# Reshaping a minibinder for a NUDIX domain protein

Our target was a NUDIX domain-containing protein from Streptomyces.

Target sequence: MTHSDIAHGQQPRTRVGALLLLTDLDGRLVLIQPRYKEGLFLVGGARHEDESPREAARRESREEIGVEVVPGRKLLDYYSPPNPRSGAEAGMNFVYDGGQLTEDQLDSITLGVDEVLAWDRIDESQLDHFTTEPHAVIFRAALEARQLSRHFDLEFARTSRGGLTLVHQADGHDDIPGLRGKRRAKGVA

Starting binder: MDREARIRDELFAEVSEVFSRNADAVLDTEDVEDESELSPEAKAVFDEIDEIFDRAYERFEAELAAA

A model of the two together, with the target as the first chain:
Amino acid sequence: MTHSDIAHGQQPRTRVGALLLLTDLDGRLVLIQPRYKEGLFLVGGARHEDESPREAARRESREEIGVEVVPGRKLLDYYSPPNPRSGAEAGMNFVYDGGQLTEDQLDSITLGVDEVLAWDRIDESQLDHFTTEPHAVIFRAALEARQLSRHFDLEFARTSRGGLTLVHQADGHDDIPGLRGKRRAKGVA
Amino acid sequence: MDREARIRDELFAEVSEVFSRNADAVLDTEDVEDESELSPEAKAVFDEIDEIFDRAYERFEAELAAA
Repeated sequence: MTHSDIAHGQQPRTRVGALLLLTDLDGRLVLIQPRYKEGLFLVGGARHEDESPREAARRESREEIGVEVVPGRKLLDYYSPPNPRSGAEAGMNFVYDGGQLTEDQLDSITLGVDEVLAWDRIDESQLDHFTTEPHAVIFRAALEARQLSRHFDLEFARTSRGGLTLVHQADGHDDIPGLRGKRRAKGVA
Repeated sequence: MDREARIRDELFAEVSEVFSRNADAVLDTEDVEDESELSPEAKAVFDEIDEIFDRAYERFEAELAAA
């Protein structure tokens, strides 16, 4: 089967989430407590029908924290499997670099109280105390991608108990040997 | 020490304890966007979380009104 064998409108539905990696000037993660999720999470949410993922991330920053953030480069993608308990379809989630917020921007945060209960800034070393293991993996990968100027491709699977576990991580630079002349990439020689 | 930061730390510790003792009920709710998608067990947990935050905000409002 090729992708030309699937008629338009017959492809599986997939949710698209768009998220922002935000930090303060000291590198602490700026995270929110969503109303229906366990633990702190990144600013962002599902795209609307007529919206690109970048437009969704920008809109969510206005709605959730009252600070409009223009997304930078994409740091990672992660696949979320379908959820048989909620009925949610599989998701593709994009994490964009949202940069560092100044103290003035942090002081101006105004939460969208219909969807967000609270926010905090969390040092990377404390993530396991404030969020779930799969989310901590995502946040650390996003920080690493920012730090190393890389992009990661992550895939999660659902465990027999219903949770999420990382089953694949790829670095987008590993499969481009022709770029080896620059030696900036961590390719295999 | 900053009283606001201490109160916030206590609030998140209380929230974290609720999630911890109900881990099985909320284990796979990461993609829920609407209350109707929750099991009754998960909904009860998130209702408790809502009440914790509601009480915290009521305390802050009362303190501001008294000032």

Nothing here was measured in a lab: every structure and outcome was a computed prediction.

## Step 1: Asp28→Gln/Val32→Gly

We began with the binder's Asp28, in helix 1, which formed a salt bridge with target Arg85, and its loop residue Val32, which grazed target Tyr36 and Lys37. When introduced together, these replacements impaired predicted binding, so the starting design remained our baseline. The pose shifted and Gln28 only brushed Arg85. Losing the charge pair may have hurt, as may glycine's flexibility.

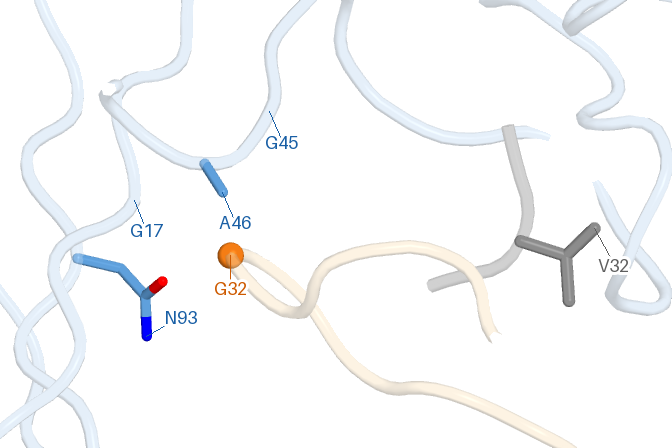
Val32→Gly near target Gly17, Ala46 and Asn93, with the old binder overlaid on the new pose (old residue gray, new orange, target blue). Each close-up shows one of several predicted models, with close polar atoms joined by dashes; the text follows the consensus of the predictions, so the two can differ.

## Step 2: Phe19→Met/Phe53→Tyr

The binder's Phe19, in helix 1, rested on target Glu38, while its Phe53, in helix 2, lay against target Gln33, Leu117 and Ala118. In summary, predicted binding went downward, and the baseline stood. Both new side chains kept those neighbors, and Tyr53 added a hydrogen bond to Gln33, so the local contacts did not explain the decline.

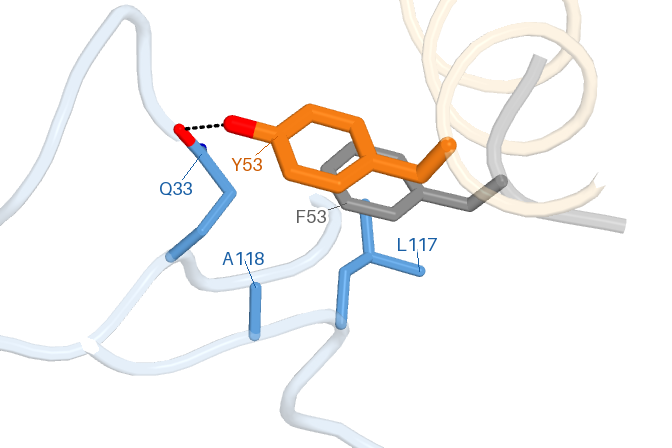
Phe53→Tyr beside target Gln33, Leu117 and Ala118.

## Step 3: Leu27→Phe/Phe53→Tyr

The same tyrosine now came with a replacement of the binder's Leu27, a helix 1 residue touching target Arg161, Gly162 and Gly163. The pair seemed to leave predicted affinity about intact, and was not kept. Phe27 traded Gly163 for target Arg85, and Tyr53 again hydrogen-bonded to target Gln33, with no evident net benefit.

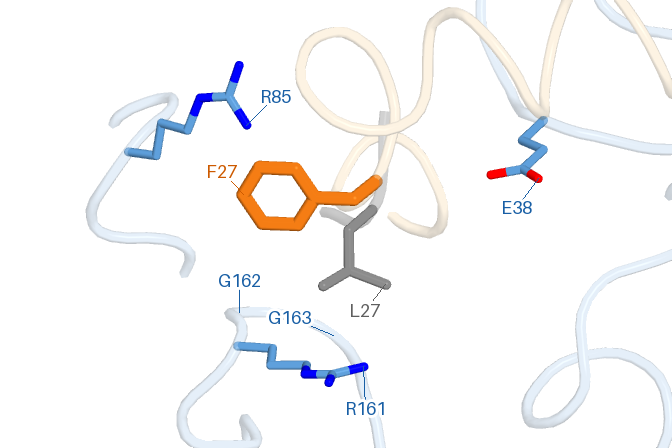
Leu27→Phe near target Arg85, Arg161, Gly162 and Gly163.

## Step 4: Glu30→Val/Glu33→Tyr

At the end of the binder's first helix, Glu30 made a salt bridge with target Arg158 and a backbone hydrogen bond to target Lys37. Glu33, in the binder's loop, hardly reached that lysine. This variant was a keeper, predicted to bind better, and became the baseline.

Val30 kept the backbone bond and nestled against target Thr132, His135 and Leu164. Tyr33 lay across target Arg15, Val16, Gly17 and Ala46 and hydrogen-bonded to Asn93. Both sites plausibly preferred side chains that were easier to bury than carboxylates, though we cannot divide the credit.

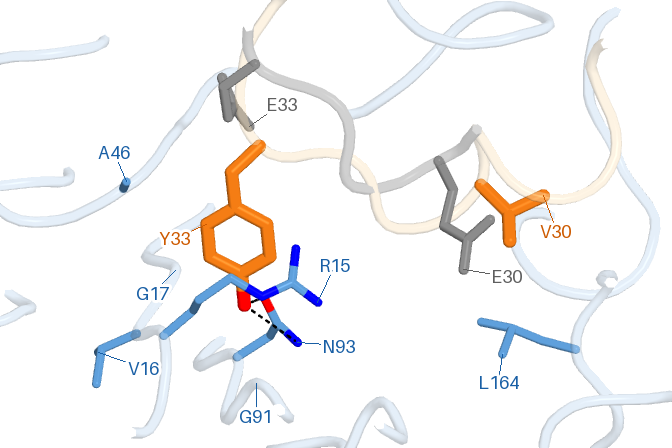
Glu30→Val/Glu33→Tyr with target Arg15, Val16, Gly17, Ala46, Asn93 and Leu164.

## Step 5: Val30→Glu/Phe53→Tyr

Next, glutamate returned to binder position 30, where valine had touched target Thr132, His135 and Leu164, and tyrosine replaced the binder's Phe53 beside target Leu117. In the model, this rendered the binder less sticky, so neither was retained. Glu30 actually gained hydrogen bonds to Thr132 and Leu164, while Tyr53 packed much as before. Perhaps those bonds could not repay the cost of stripping water from a charge.

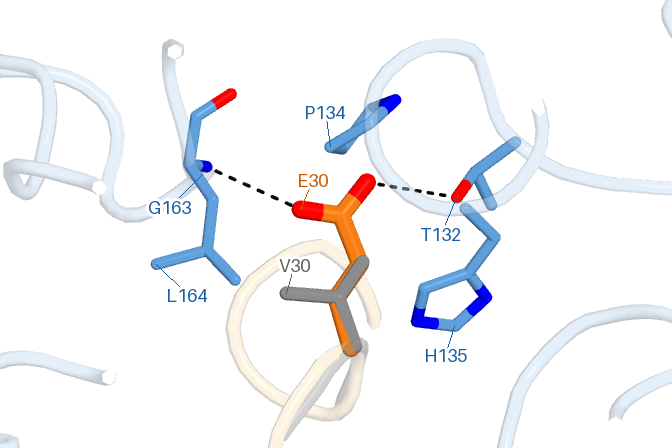
Val30→Glu among target Thr132, Pro134, His135 and Leu164.

## Step 6: Leu38→Phe/Tyr57→Phe

The binder's loop residue Leu38 leaned on target Tyr36, and its Tyr57, in helix 2, hydrogen-bonded to the backbone of target Leu117. Predicted binding after these replacements deteriorated sharply, and the baseline held. Phe38 still met Tyr36, but Phe57 had no lasting partner. The missing hydroxyl was one suspect, and extra bulk in the loop another.

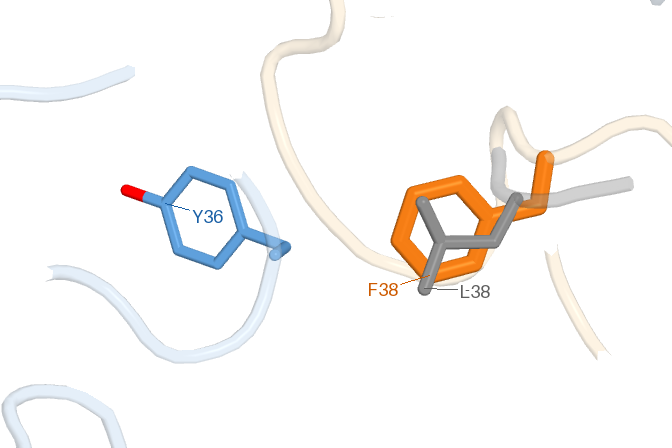
Leu38→Phe beside target Tyr36.

## Step 7: Phe19→Met/Glu37→Asp

In this baseline, the binder's Phe19 touched target Gln33 and Glu38, and its loop residue Glu37 paired with target Arg15. Once introduced, the replacements severely impaired predicted binding and were discarded. The binder could not be placed reliably, leaving us no contacts to read. Aspartate's shorter reach and the lost ring were both possible causes.

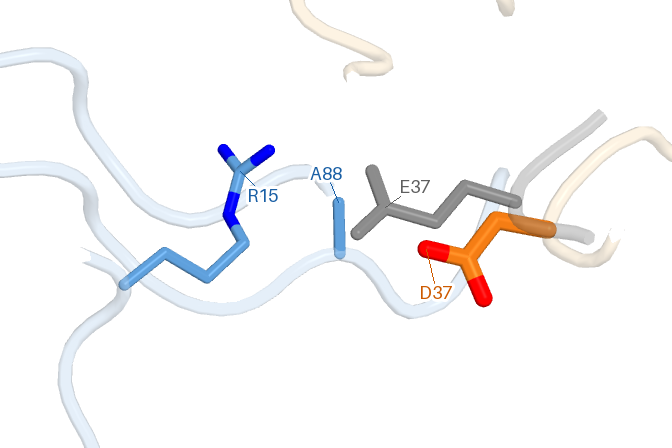
Glu37→Asp with target Arg15 and Ala88.

## Step 8: Phe19→His/Val32→Lys

Here the binder's Phe19, against target Gln33 and Glu38, changed along with its Val32, which touched target Tyr36 and made a backbone hydrogen bond to Lys37. The direction for predicted binding was steeply downward, and the baseline stayed. No trustworthy pose emerged. Conceivably, a lysine was unwelcome near the target's positive Arg15 and Lys37.

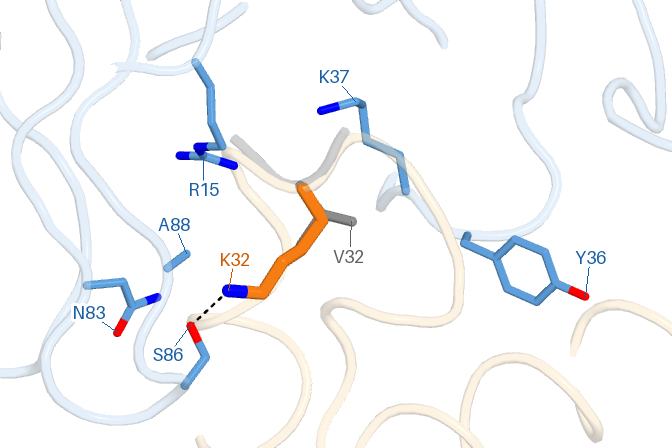
Val32→Lys with target Arg15, Tyr36 and Lys37.

## Step 9: Phe19→Val/Leu27→Pro

Both sites lay in the binder's first helix, Phe19 against target Gln33 and Glu38, and Leu27 against target Arg161 through Gly163. The pair seemed to diminish predicted affinity greatly and was dropped. Val19 still touched Glu38, but the binder moved, and Pro27 merely skimmed target Asn83 and Ser86. Proline, lacking a backbone amide hydrogen, probably disturbed the helix.

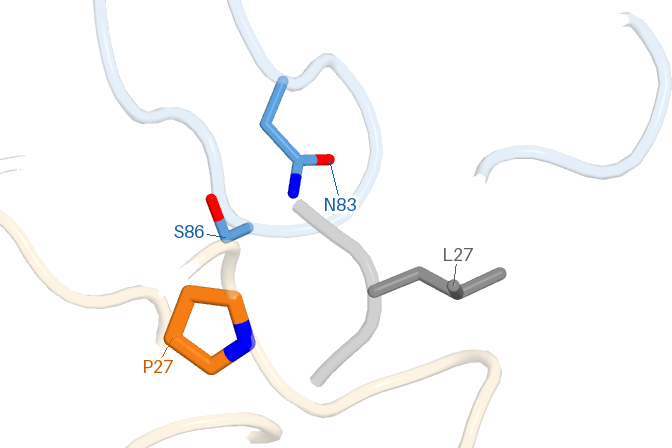
Leu27→Pro near target Asn83 and Ser86, with the old binder overlaid on the new pose.

## Step 10: Val32→Asp/Phe53→Leu

The binder's Val32 sat against target Tyr36, and its Phe53 covered target Gln33, Leu117 and Ala118. This variant was one to drop, predicted to bind far worse. Its placement was uncertain, so we can only speculate that the already acidic loop tolerated another charge poorly, or that leucine could not stand in for a flat ring.

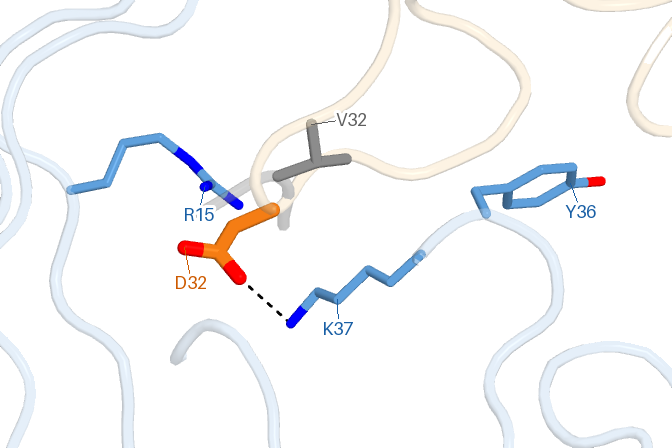
Val32→Asp with target Arg15, Tyr36 and Lys37.

## Step 11: Phe19→Arg/Glu37→Tyr

Recall that the binder's Phe19 lay on target Gln33 and Glu38, and its Glu37 formed a salt bridge with target Arg15. These replacements left the modelled binder far less sticky, and the baseline stood. Arg19 hydrogen-bonded to the target backbone at Glu38, His129 and Phe130, while Tyr37 settled on target Ser86, Gly87 and Ala88. Apparently the new contacts could not make up for the ring, the salt bridge, or both.

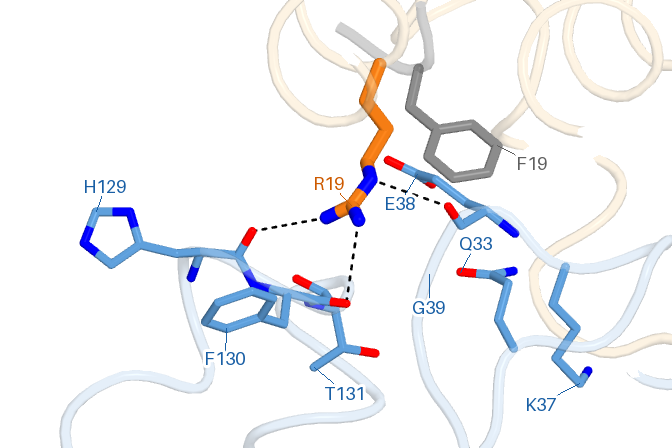
Phe19→Arg near target Gln33, Glu38, His129 and Phe130.

## Step 12: Ala25→Asp/Asp34→Lys

The binder's Ala25, in helix 1, made a backbone hydrogen bond to target Arg85, and its loop residue Asp34 grazed target Tyr36. Computed binding deteriorated markedly, so neither replacement stayed. Asp25 formed a salt bridge with Arg85, but the binder's neighboring Asp24 lost its links to target Arg85 and Arg161. Lys34 remained peripheral. The adjacent acids may have competed, or the loop's charge reversal may have been costly.

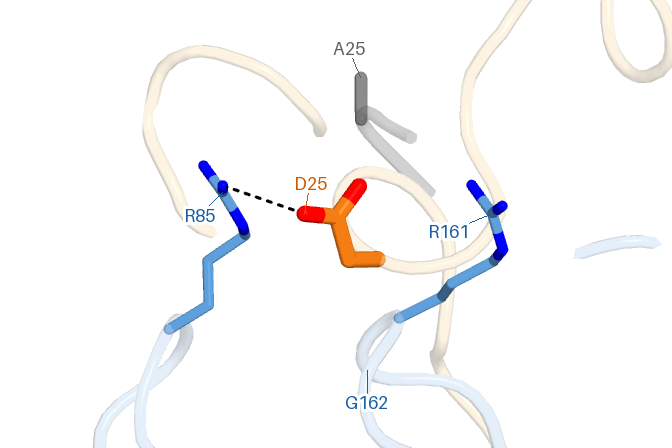
Ala25→Asp near target Arg85, Arg161 and Gly162, with the old binder overlaid on the new pose.

## Step 13: Phe12→Tyr/Val32→Ala

The binder's Phe12, in helix 1, rested on target Leu40 and Asp120, and its Val32 on target Tyr36. When introduced into this binder, the pair improved predicted binding, giving us a new baseline.

Tyr12 kept its neighbors, reached target Phe130 and hydrogen-bonded to Asp120, which also gained a salt bridge from binder Arg8. Ala32 gave up Tyr36 but retained the backbone bond to target Lys37. The hydroxyl offered an attractive explanation, although it was never tested alone.

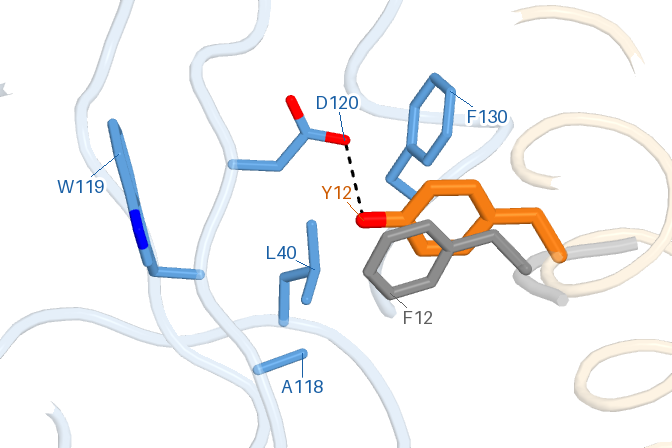
Phe12→Tyr among target Leu40, Asp120 and Phe130.

## Step 14: Asp28→Phe/Thr29→Trp

Late in the binder's first helix, Asp28 made polar bonds to target Asn83 and Arg85, and Thr29 hydrogen-bonded to the backbone of target Glu38. In short, predicted binding plunged, and the baseline was unchanged. There was no dependable pose. Bulky rings probably crowded a place suited to small polar groups.

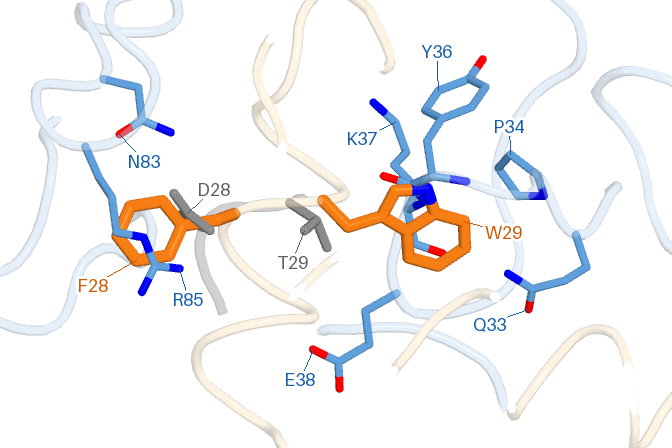
Asp28→Phe/Thr29→Trp overlaid on the earlier pose, near target Lys37, Glu38, Asn83 and Arg85.

## Step 15: Ser16→Asn/Asp50→Ala

The binder's Ser16, in helix 1, had no consistent partner, while its Asp50, in helix 2, formed a salt bridge with target Arg35. These replacements seemed to enhance predicted affinity, and both entered the baseline. Asn16 hydrogen-bonded to the backbone of target His129, and Ala50 touched target Leu117. Longer polar reach and a small nonpolar contact may together have outweighed the lost salt bridge.

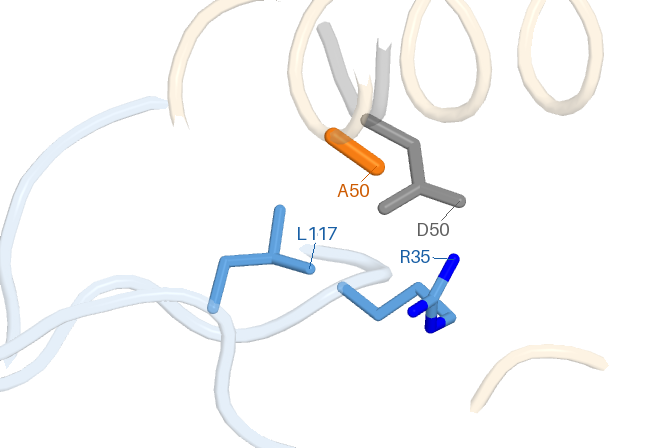
Asp50→Ala beside target Arg35 and Leu117.

## Step 16: Val30→Asp/Ala32→Val

The binder's Val30 was tucked against target Thr132, His135 and Leu164, and its Ala32 made a backbone bond to target Lys37. The variant was a discard, expected to bind worse. Val32 regained target Tyr36, and Asp30 hydrogen-bonded to Thr132. As in step 5, partly burying an acid may have cost more than it returned.

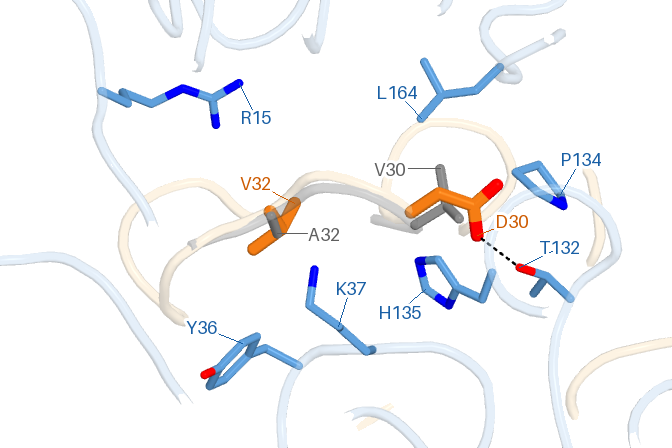
Val30→Asp/Ala32→Val with target Tyr36, Lys37, Thr132, His135 and Leu164.

## Step 17: Asp24→Glu/Asp34→Ser

The binder's Asp24, in helix 1, made a backbone hydrogen bond to target Arg85, and its Asp34 by now paired with target Arg15. The replacements made the modelled binder neither noticeably more nor less sticky, so the baseline stayed. Glu24 preserved the backbone bond. Ser34 lost the salt bridge, but binder Asp31 picked up Arg15, possibly compensating.

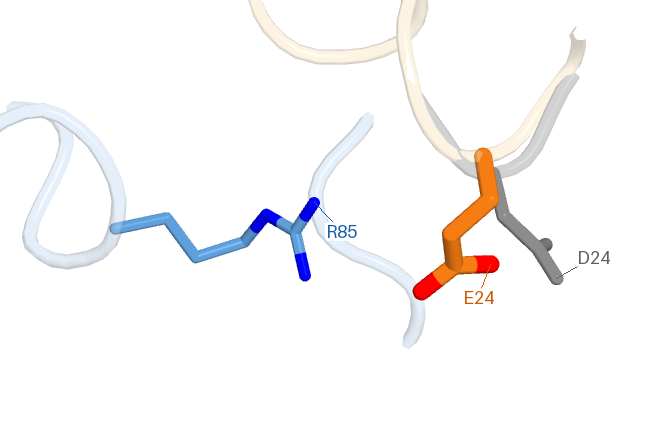
Asp24→Glu beside target Arg85.

## Step 18: Thr29→Met/Phe53→Leu

The binder's Thr29 hydrogen-bonded to the backbone of target Glu38, and its Phe53 lay over target Gln33, Leu117 and Ala118. Predicted binding after this pair deteriorated drastically, and it was dropped. No reliable complex emerged. Both positions had featured in earlier collapses, so losing either the hydroxyl or the ring might have been responsible.

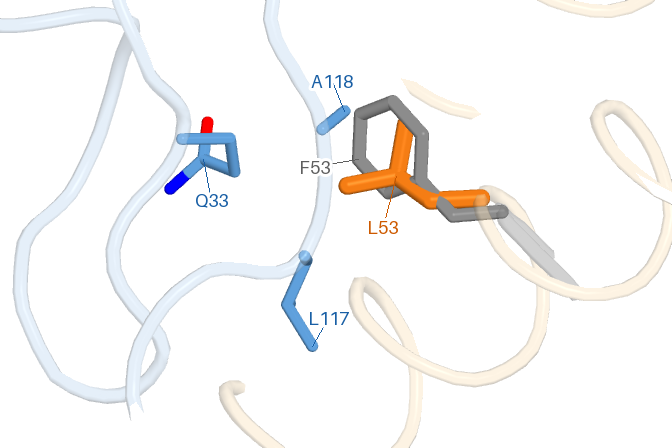
Phe53→Leu overlaid on the earlier pose, beside target Gln33, Leu117 and Ala118.

## What this target wants

The best design came from step 15 and carried Phe12→Tyr/Ser16→Asn/Glu30→Val/Val32→Ala/Glu33→Tyr/Asp50→Ala. It was predicted to bind far better than the start, with a confidently modelled interface.

Final binder: MDREARIRDELYAEVNEVFSRNADAVLDTVDAYDESELSPEAKAVFDEIAEIFDRAYERFEAELAAA

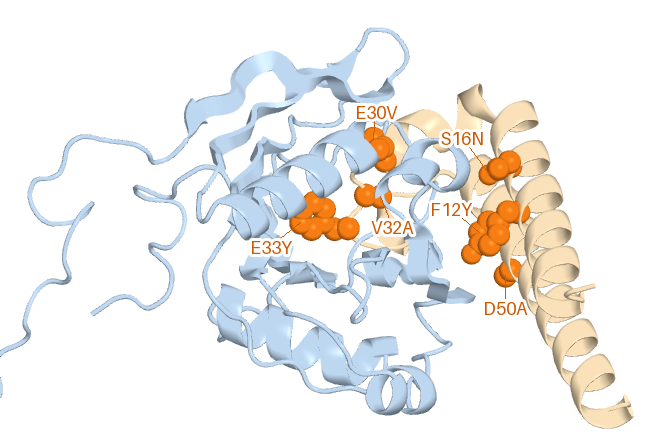
The final complex, with the target pale blue, the binder pale orange and side chains that differ from the start as orange spheres.

So what should you take away, remembering that replacements always came in pairs? The predictions favored a compact nonpolar side chain at binder position 30, against target Thr132, His135 and Leu164. They favored tyrosines that both packed and hydrogen-bonded, at binder position 33 toward target Asn93 and at 12 toward target Asp120. Asparagine at binder position 16 and alanines at 32 and 50 also accompanied gains.

They favored keeping the binder's aromatic Phe19, Phe53 and Tyr57, its small polar Thr29, and its acidic Asp28 and Glu37, which faced target Arg85 and Arg15 respectively. They argued against acids at binder position 30, either charge at 32, proline at 27 and bulky groups at 28 and 29. Extra hydrogen bonds alone were no guarantee: the predictions favored those that came with the surrounding packing largely preserved and without a buried charge.